Biochemist: The target is large ribosomal subunit protein uL22c from Phaeodactylum tricornutum: MSNTQSVTAVAKYIRMSPHKIRRVLDQIRGRSYQEALMILEFLPYDAGGPIWQVIHSAAANAKHNSGLDKKKLIIDKVFADEGPKLKRIRPRAQGRAYKILKPTCHITVVMKAID

The starting nanobody, numbered sequentially along its chain, is: EVQLVESGGGLVQAGDSLRLSCTASGRTSSIFSMAWFRQAPGKEREFVSVINLRVRFTDYADSVRGRFSISADSAKNTVYLQMNSLKPEDTAVYYCAVATRPLGPWIDLPEEYDHWGQGTQVTVSS

Folding the sequences together gives this model.
Amino acid sequence: MSNTQSVTAVAKYIRMSPHKIRRVLDQIRGRSYQEALMILEFLPYDAGGPIWQVIHSAAANAKHNSGLDKKKLIIDKVFADEGPKLKRIRPRAQGRAYKILKPTCHITVVMKAID
Amino acid sequence: EVQLVESGGGLVQAGDSLRLSCTASGRTSSIFSMAWFRQAPGKEREFVSVINLRVRFTDYADSVRGRFSISADSAKNTVYLQMNSLKPEDTAVYYCAVATRPLGPWIDLPEEYDHWGQGTQVTVSS
């Protein structure tokens, strides 16, 4: 007899490494929606922005689609998967260009309503 | 201490555009978000738009979404509100506000902002 509802949001192709994203996700796992947003705003990490937007979007969708109270949302699961690497060409002094690989990731946030 | 100076208000016709500016001075490194509120005569101060400088997020009240645009120039410590397709119901005193702490979900509550400008009048005639 579970009354727990969950909402999932995914942000794909974020131009950051999954490792950098995962370190920030660890700070918000299990926190309320309110606490998570405030933590992400406070921390001086670039990864906070994309994560903040995913969580904010998920909560807005939860209210719109299911009428869930944002105040009762808890961050249940958060994880990042590797996305494709983006190839970039960098010029070099002395002639030859070289390729570098820029990481991407996919961020998944699952929030649940606590009744 | 943060001080805010607004400018750019005026009298315009319906359909016109205006750009408001708000320049912050003082301890500007403590600023988390800057917002615009407005107050029409006889009404409560209402949220218009916010820019969250830490997470680079913008949001708008439904009544202005698609017509107004907020932006920032960090080199000048200035926030702009570009107001397009103005309507007579946009007539109000527009206030710049600053939050020096995280807002979380409370972006539209005036009591969460700790520094305010003096306001600039925008009048839109039909």
């Amino acid at each position: 007899m579970s009354n727990t509802q969950s909402v999932t949001a995914v942000a794909k192709y974020i131009r950051m490494s999954p490792h950098k994203i995962r370190r920030v996700l660890d700070q918000i796992r299990g926190r309320s929606y309110q606490e998570a947003l405030m933590i992400l705003e406070f921390l001086p990490y670039d990864a906070g922005g994309p994560i903040w937007q995913v969580i904010h979007s998920a909560a807005a969708n939860a209210k719109h689609n299911s009428g869930l109270d944002k105040k009762k949302l808890i961050i249940d699961k958060v994880f990042a998967d590797e996305g494709p690497k983006l190839k970039r060409i960098r010029p070099r002094a002395q002639g030859r260009a070289y390729k570098i690989l820029k990481p991407t990731c996919h961020i998944t946030v699952v929030m649940k309503a606590i009744d | 201490e943060v001080q805010l100076v607004e400018s750019g208000g005026g009298l315009v016709q319906a359909g016109d555009s205006l750009r408001l500016s708000c320049t912050a001075s003082g301890r500007t490194s403590s600023i988390f978000s800057m917002a615009w509120f407005r107050q029409a005569p006889g009404k409560e101060r209402e949220f218009v738009s916010v820019i969250n400088l830490r997470v680079r997020f913008t949001d708008y009240a439904d009544s202005v979404r698609g017509r107004f645009s907020i932006s920032a120039d960090s080199a000048k410590n200035t926030v702009y509100l570009q107001m397009n397709s103005l309507k007579p119901e946009d007539t109000a005193v527009y206030y710049c506000a600053v939050a020096t702490r995280p807002l979380g979900p409370w972006i539209d509550l005036p009591e969460e902002y700790d520094h305010w400008g003096q306001g600039t009048q925008v009048t839109v005639s039909s």

Structural biologist: All structures and binding outcomes here are computed predictions, not measurements.

Biochemist: The first round combines F32Y in CDR1 with P105Y and L109D in CDR3. F32 touches target F42, P105 lies against target Y33, Q34 and L37, and L109 has no steady contact. Would one anticipate predicted binding to fall below the starting design's?

Structural biologist: No, much better binding is predicted, and this becomes the current lead. Y105 keeps proline's partners, reaches target K70 and makes a backbone hydrogen bond to target Q34, as binder L103 now does too. Y32 shifts to target E41, while D109 makes no steady contact. Tyrosine offers more surface than proline and frees a backbone NH, which may help, but the three mutations share the credit.

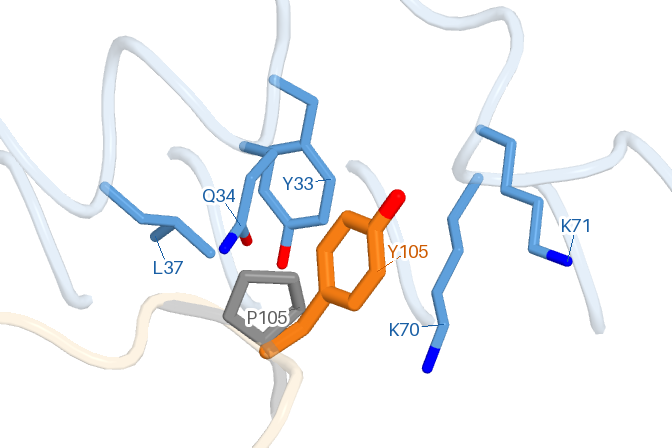
P105Y beside target Y33, Q34, L37, K70 and K71, with the old side chain gray, the new one orange and target residues blue. In every panel, a dashed line is a polar contact in that particular model; the discussion ignores those that don't recur across predictions.

Biochemist: Next come F57R and T58I in CDR2, with Y105P. F57 rests on target W52 and H56, T58 has no steady partner, and Y105 has the contacts just described. Would you expect a looser hold?

Structural biologist: Yes, far looser in the prediction, with no reliable placement on the target. Losing two aromatic contact residues at once is a plausible cause.

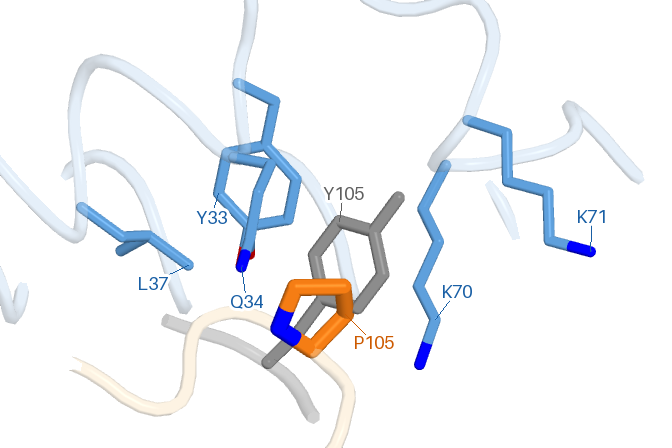
Y105P overlaid on the lead's pose, near target Y33, Q34 and L37.

Biochemist: Binder I107, in CDR3, has no steady target contact. Can I107R out-bind the current lead?

Structural biologist: No, it is predicted to fall far short, and its position on the target is uncertain. The contacts don't explain why.

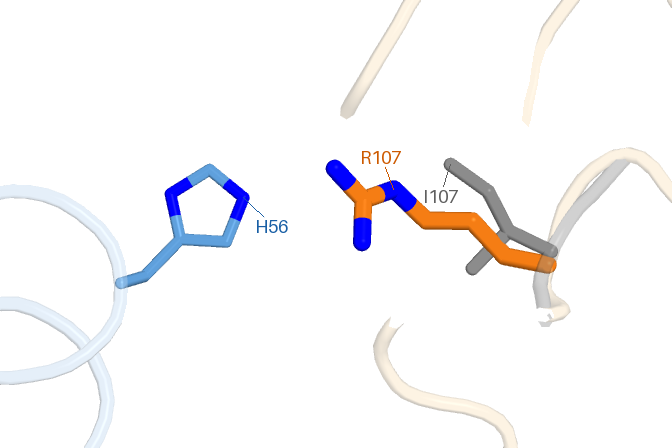
I107R overlaid on the lead's pose, near target H56.

Biochemist: Evaluate W106Y, in CDR3, where the tryptophan lies against target Q34.

Structural biologist: It probably outperforms the current lead in predicted binding, and takes its place. Y106 still touches target Q34. The smaller ring may fit more easily beside that polar side chain, though no new partner accounts for the gain.

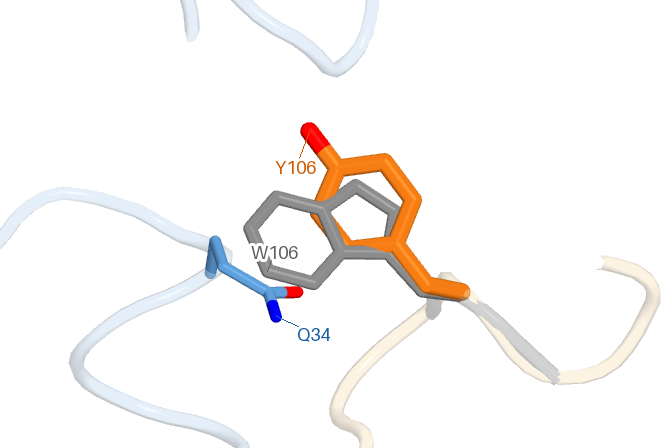
W106Y beside target Q34.

Biochemist: Suppose R56I, P102T and Y106M were present. In CDR2, R56 grazes target Q53; in CDR3, P102 sits against target M38, E41 and F42, and Y106 against Q34. Would this be a poorer binder?

Structural biologist: Yes, a much poorer one is predicted, with no dependable binding geometry. Proline probably both shapes the loop and suits the greasy methionine and phenylalanine, but the other mutations could matter as much.

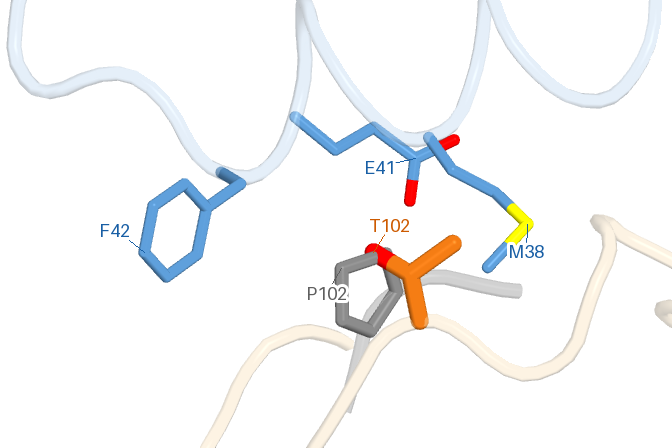
P102T overlaid on the lead's pose, near target M38, E41 and F42.

Biochemist: Could V55L, F57Y and Y105D weaken the interaction? V55, in CDR2, touches target E41, G49 and W52, and F57 touches W52 and H56. Y105 spans target Y33, Q34, L37, K70 and K71.

Structural biologist: Yes, they are predicted to weaken it, and the modelled nanobody docks differently. L55 meets target G48 and G49, and Y57 meets P44, Y45 and D46. D105 touches target M16, forms a salt bridge with K20 and hydrogen-bonds backbone to backbone with R15. These new contacts apparently don't repay the loss of the old site.

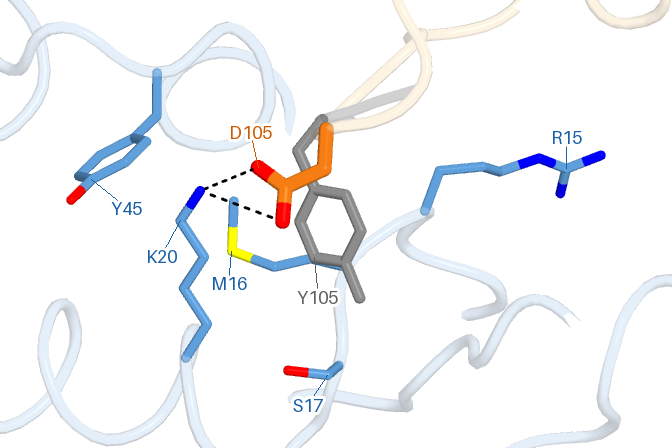
Y105D with the old binder overlaid on the new pose, near target R15, M16 and K20.

Biochemist: Now Y32F, F57H and L103G. Y32 skims target E41 and F42, F57 rests on W52 and H56, and L103 in CDR3 makes backbone hydrogen bonds to target Q34 and E41. Would one anticipate poorer predicted binding?

Structural biologist: Yes, much weaker binding is predicted, without a trustworthy pose. Glycine can still make backbone bonds but may leave the loop too mobile, and histidine is a more polar partner for the target's tryptophan.

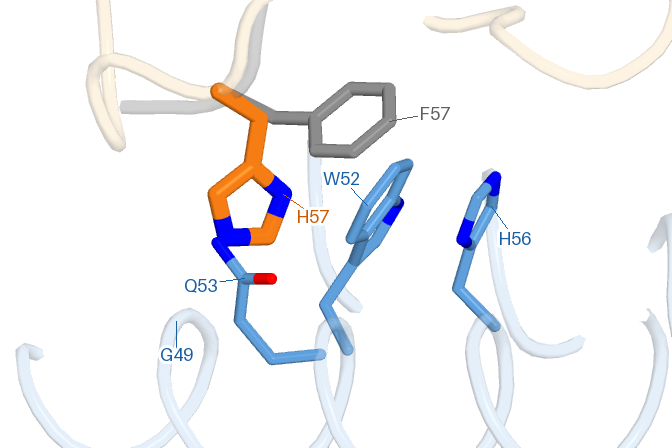
F57H overlaid on the lead's pose, near target W52, Q53 and H56.

Biochemist: Take S33T and M34T in CDR1, together with I107R. None of the three old residues steadily contacts the target. Would you expect the hold to loosen?

Structural biologist: No, it is predicted to tighten, making this the current lead. R107 hydrogen-bonds to target H56. Binder V55 and R56 gain backbone hydrogen bonds to target Q53, and Y32 settles against F42, while binder R54 largely loses target E41. Neither threonine has a steady contact. Since I107R alone fares badly, one or both may reshape the loops so that arginine fits.

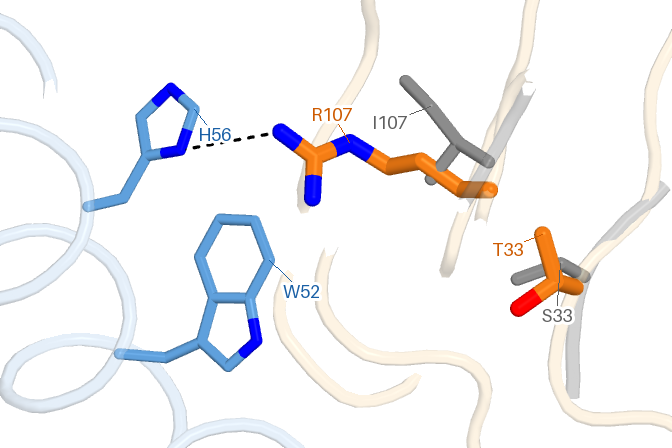
I107R and S33T, with target W52 and H56.

Biochemist: Can a variant with Y32F, R54K and P102R out-bind the current lead? Y32 lies against target E41 and F42, which R54 in CDR2 only brushes, and P102 touches both plus M38.

Structural biologist: No, it falls well short in the prediction, which finds no convincing pose. Arginine at 102 might seem a good partner for target E41, but it probably crowds a largely nonpolar pocket and gives up proline's rigidity.

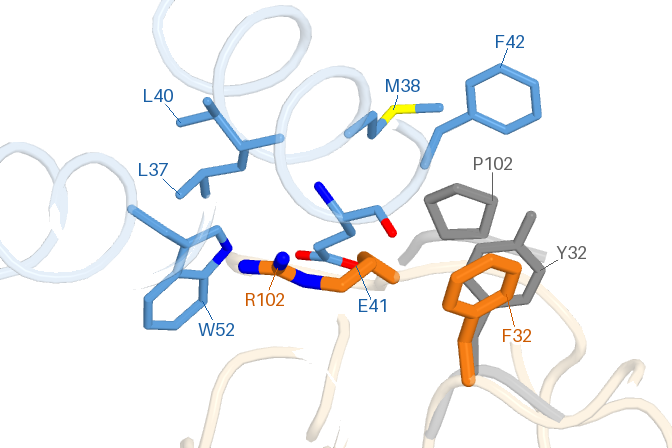
P102R and Y32F overlaid on the lead's pose, near target M38, E41 and F42.

Biochemist: Evaluate V55T, G104F and Y105D. V55 touches target E41, G49 and W52 and bonds to Q53. In CDR3, G104's backbone bonds to target E41, and Y105 covers the patch around Q34.

Structural biologist: Predicted binding is probably far below the current lead's, and the pose is unresolved. Threonine and aspartate put polar groups against hydrophobic surface, and phenylalanine may not fit where glycine approaches so closely.

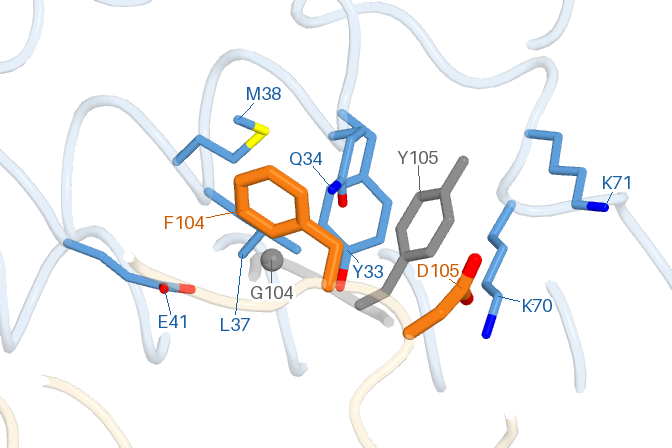
Y105D and G104F overlaid on the lead's pose, near target Q34, L37 and E41.

Biochemist: Suppose CDR2 carried N52K, R54I and R56L. Binder N52 and R54 lightly touch target E41, R54 also brushes F42, and R56's backbone bonds to target Q53. Would it bind more poorly?

Structural biologist: Yes, far more poorly by prediction, with no secure placement. Such modest contacts hardly explain that; these residues may support the loop's shape or its polar surroundings.

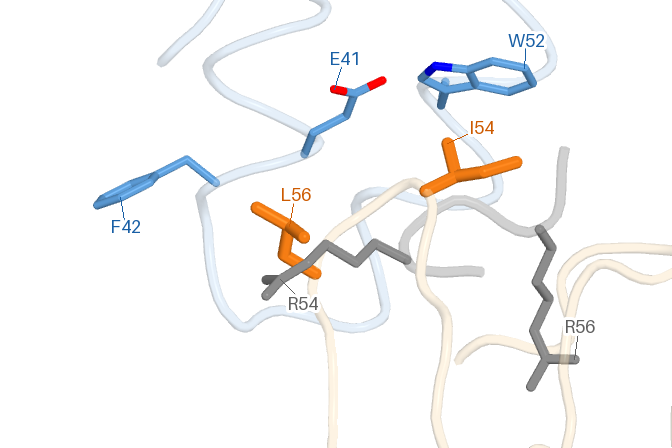
R54I and R56L, with target E41, F42 and W52.

Biochemist: Could Y32S, G104F and Y106V weaken the interaction? Y32 covers target E41 and F42, G104 bonds to E41, and Y106 touches Q34.

Structural biologist: Yes, the prediction is a large weakening, with no clear pose. Two rings give way to small side chains, probably losing contact surface, while G104F again adds bulk where there may be no room.

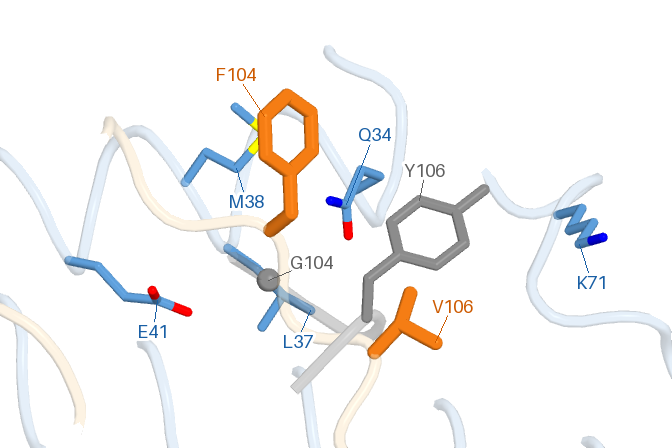
G104F and Y106V overlaid on the lead's pose, near target Q34, M38 and E41.

Biochemist: Consider Y32P, L103K and Y106H. Y32 meets target E41 and F42, L103's backbone bonds to Q34 and E41, and Y106 leans on Q34. Would one anticipate a drop in predicted binding?

Structural biologist: Yes, far weaker binding is predicted, and no arrangement is well supported. Proline could distort CDR1, and leucine may help brace CDR3 in a way lysine cannot, though neither effect is isolated.

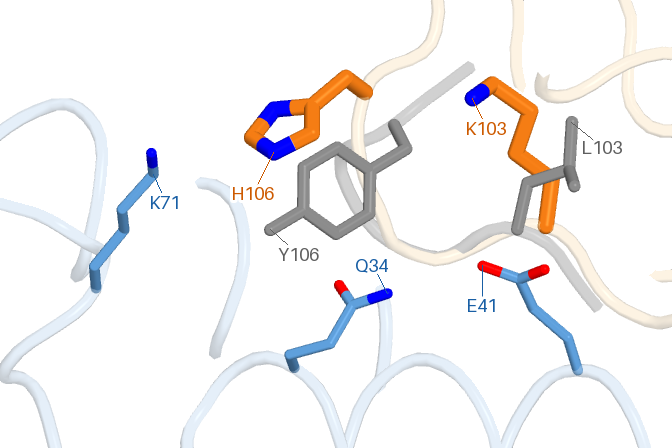
L103K and Y106H overlaid on the lead's pose, near target Q34, E41 and K71.

Biochemist: Would you expect V55L, F57L and R107G to loosen the hold? V55 and F57 flank target W52, while F57 touches target H56 and R107 hydrogen-bonds to it.

Structural biologist: Yes, the modelled hold loosens greatly, leaving the pose in doubt. Glycine cannot make arginine's side-chain bond, and although both leucines are hydrophobic, this surface may need the shapes of valine and a flat ring.

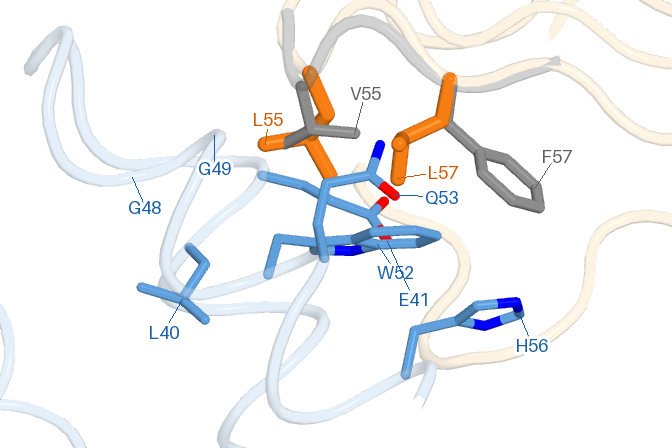
V55L and F57L overlaid on the lead's pose, near target G49, W52 and H56.

Biochemist: Can R54T, F57L and Y105R together out-bind the current lead? R54 grazes target E41 and F42, F57 rests on W52 and H56, and Y105 spans Y33, Q34, L37, K70 and K71.

Structural biologist: No, predicted binding falls far short, with no settled pose. Two aromatic contacts go, and arginine at 105 would bring positive charge near two target lysines.

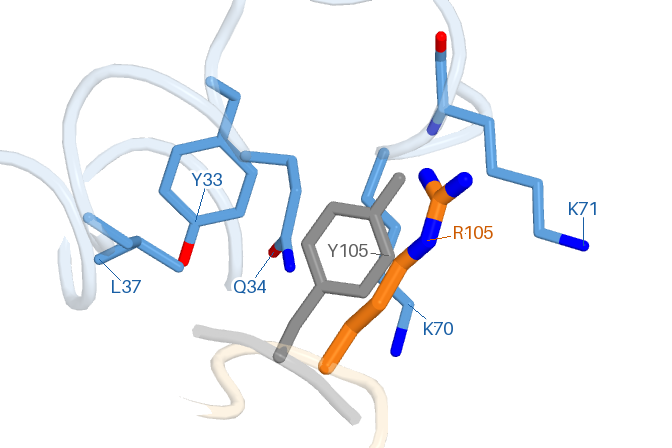
Y105R overlaid on the lead's pose, near target L37, K70 and K71.

Biochemist: Evaluate Y105P by itself. The tyrosine covers that same patch, with a backbone hydrogen bond to target Q34.

Structural biologist: It is predicted to bind far worse, and cannot be placed reliably. This isolates position 105: the current lead apparently depends on tyrosine's broad surface, its backbone NH, or both, and proline supplies neither.

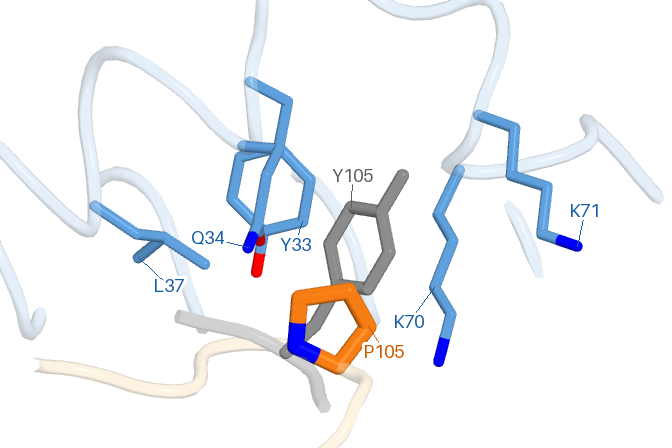
Y105P overlaid on the lead's pose, near target Y33, Q34 and K70.

Biochemist: Suppose V55Q, P102I and Y105I were present. V55 sits by target E41, G49 and W52, P102 by M38, E41 and F42, and Y105 on the Q34 patch. Would this be a poorer binder?

Structural biologist: Yes, much poorer in the prediction, and differently docked. Q55 touches target Y45 and W52, and I105 touches D46. I102 meets target Y45, G49, P50 and Q53, with a backbone hydrogen bond to Q53. CDR3 leaves its old site, suggesting that hydrophobic character alone isn't enough there.

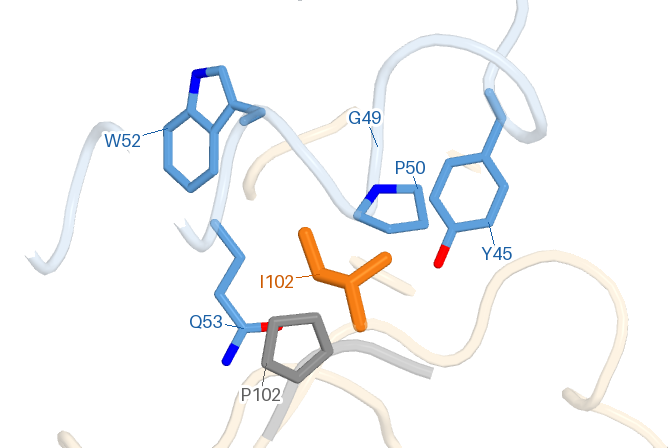
P102I with the old binder overlaid on the new pose, near target Y45, G49, P50 and Q53.

Biochemist: Could N52A, F57K and Y105F weaken the interaction? Binder N52 brushes target E41, F57 rests on target W52 and H56, and Y105 reaches from Y33 to the two lysines.

Structural biologist: Yes, a large weakening is predicted, with no credible modelled pose. Lysine replaces an aromatic contact with a flexible charge, so we can't tell whether the hydroxyl lost at 105 matters.

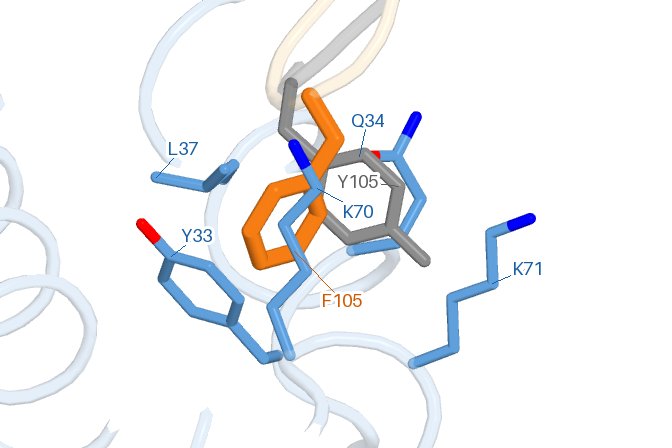
Y105F overlaid on the lead's pose, near target Y33, K70 and K71.

Biochemist: Which design is best overall, and what does this target want?

Structural biologist: The lead from round eight, carrying F32Y, S33T, M34T, P105Y, W106Y, I107R and L109D. It has a confidently modelled interface and is predicted to bind far better than the start: EVQLVESGGGLVQAGDSLRLSCTASGRTSSIYTTAWFRQAPGKEREFVSVINLRVRFTDYADSVRGRFSISADSAKNTVYLQMNSLKPEDTAVYYCAVATRPLGYYRDDPEEYDHWGQGTQVTVSS

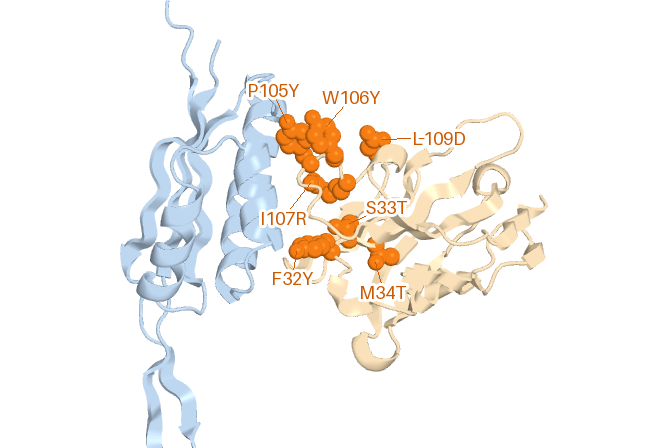
The whole final complex, target pale blue and binder pale orange, with side chains that differ from the start as orange spheres.

Structural biologist: The predictions favor aromatic side chains against a mostly helical surface, secured by backbone hydrogen bonds. The clearest preferences are tyrosine over proline at binder 105, covering target Y33, Q34, L37, K70 and K71, and tyrosine over tryptophan at 106, beside Q34.

The rest is inferred from combined mutations. In CDR3, the predictions favor rigid P102 against target M38 and F42, with L103 and tiny G104 presenting their backbones to target E41. Binder Y32 covers target E41 and F42, while compact V55 and aromatic F57 flank target W52, and the backbones of V55 and R56 engage target Q53. Binder R107 reaches target H56, but is favored only alongside the CDR1 threonines.

The predictions argue against bulk at binder 104, charges at 57, 102 or 105, and trading the contacting rings for small side chains. They also suggest caution with residues that scarcely touch the target, since those may hold the loops in shape.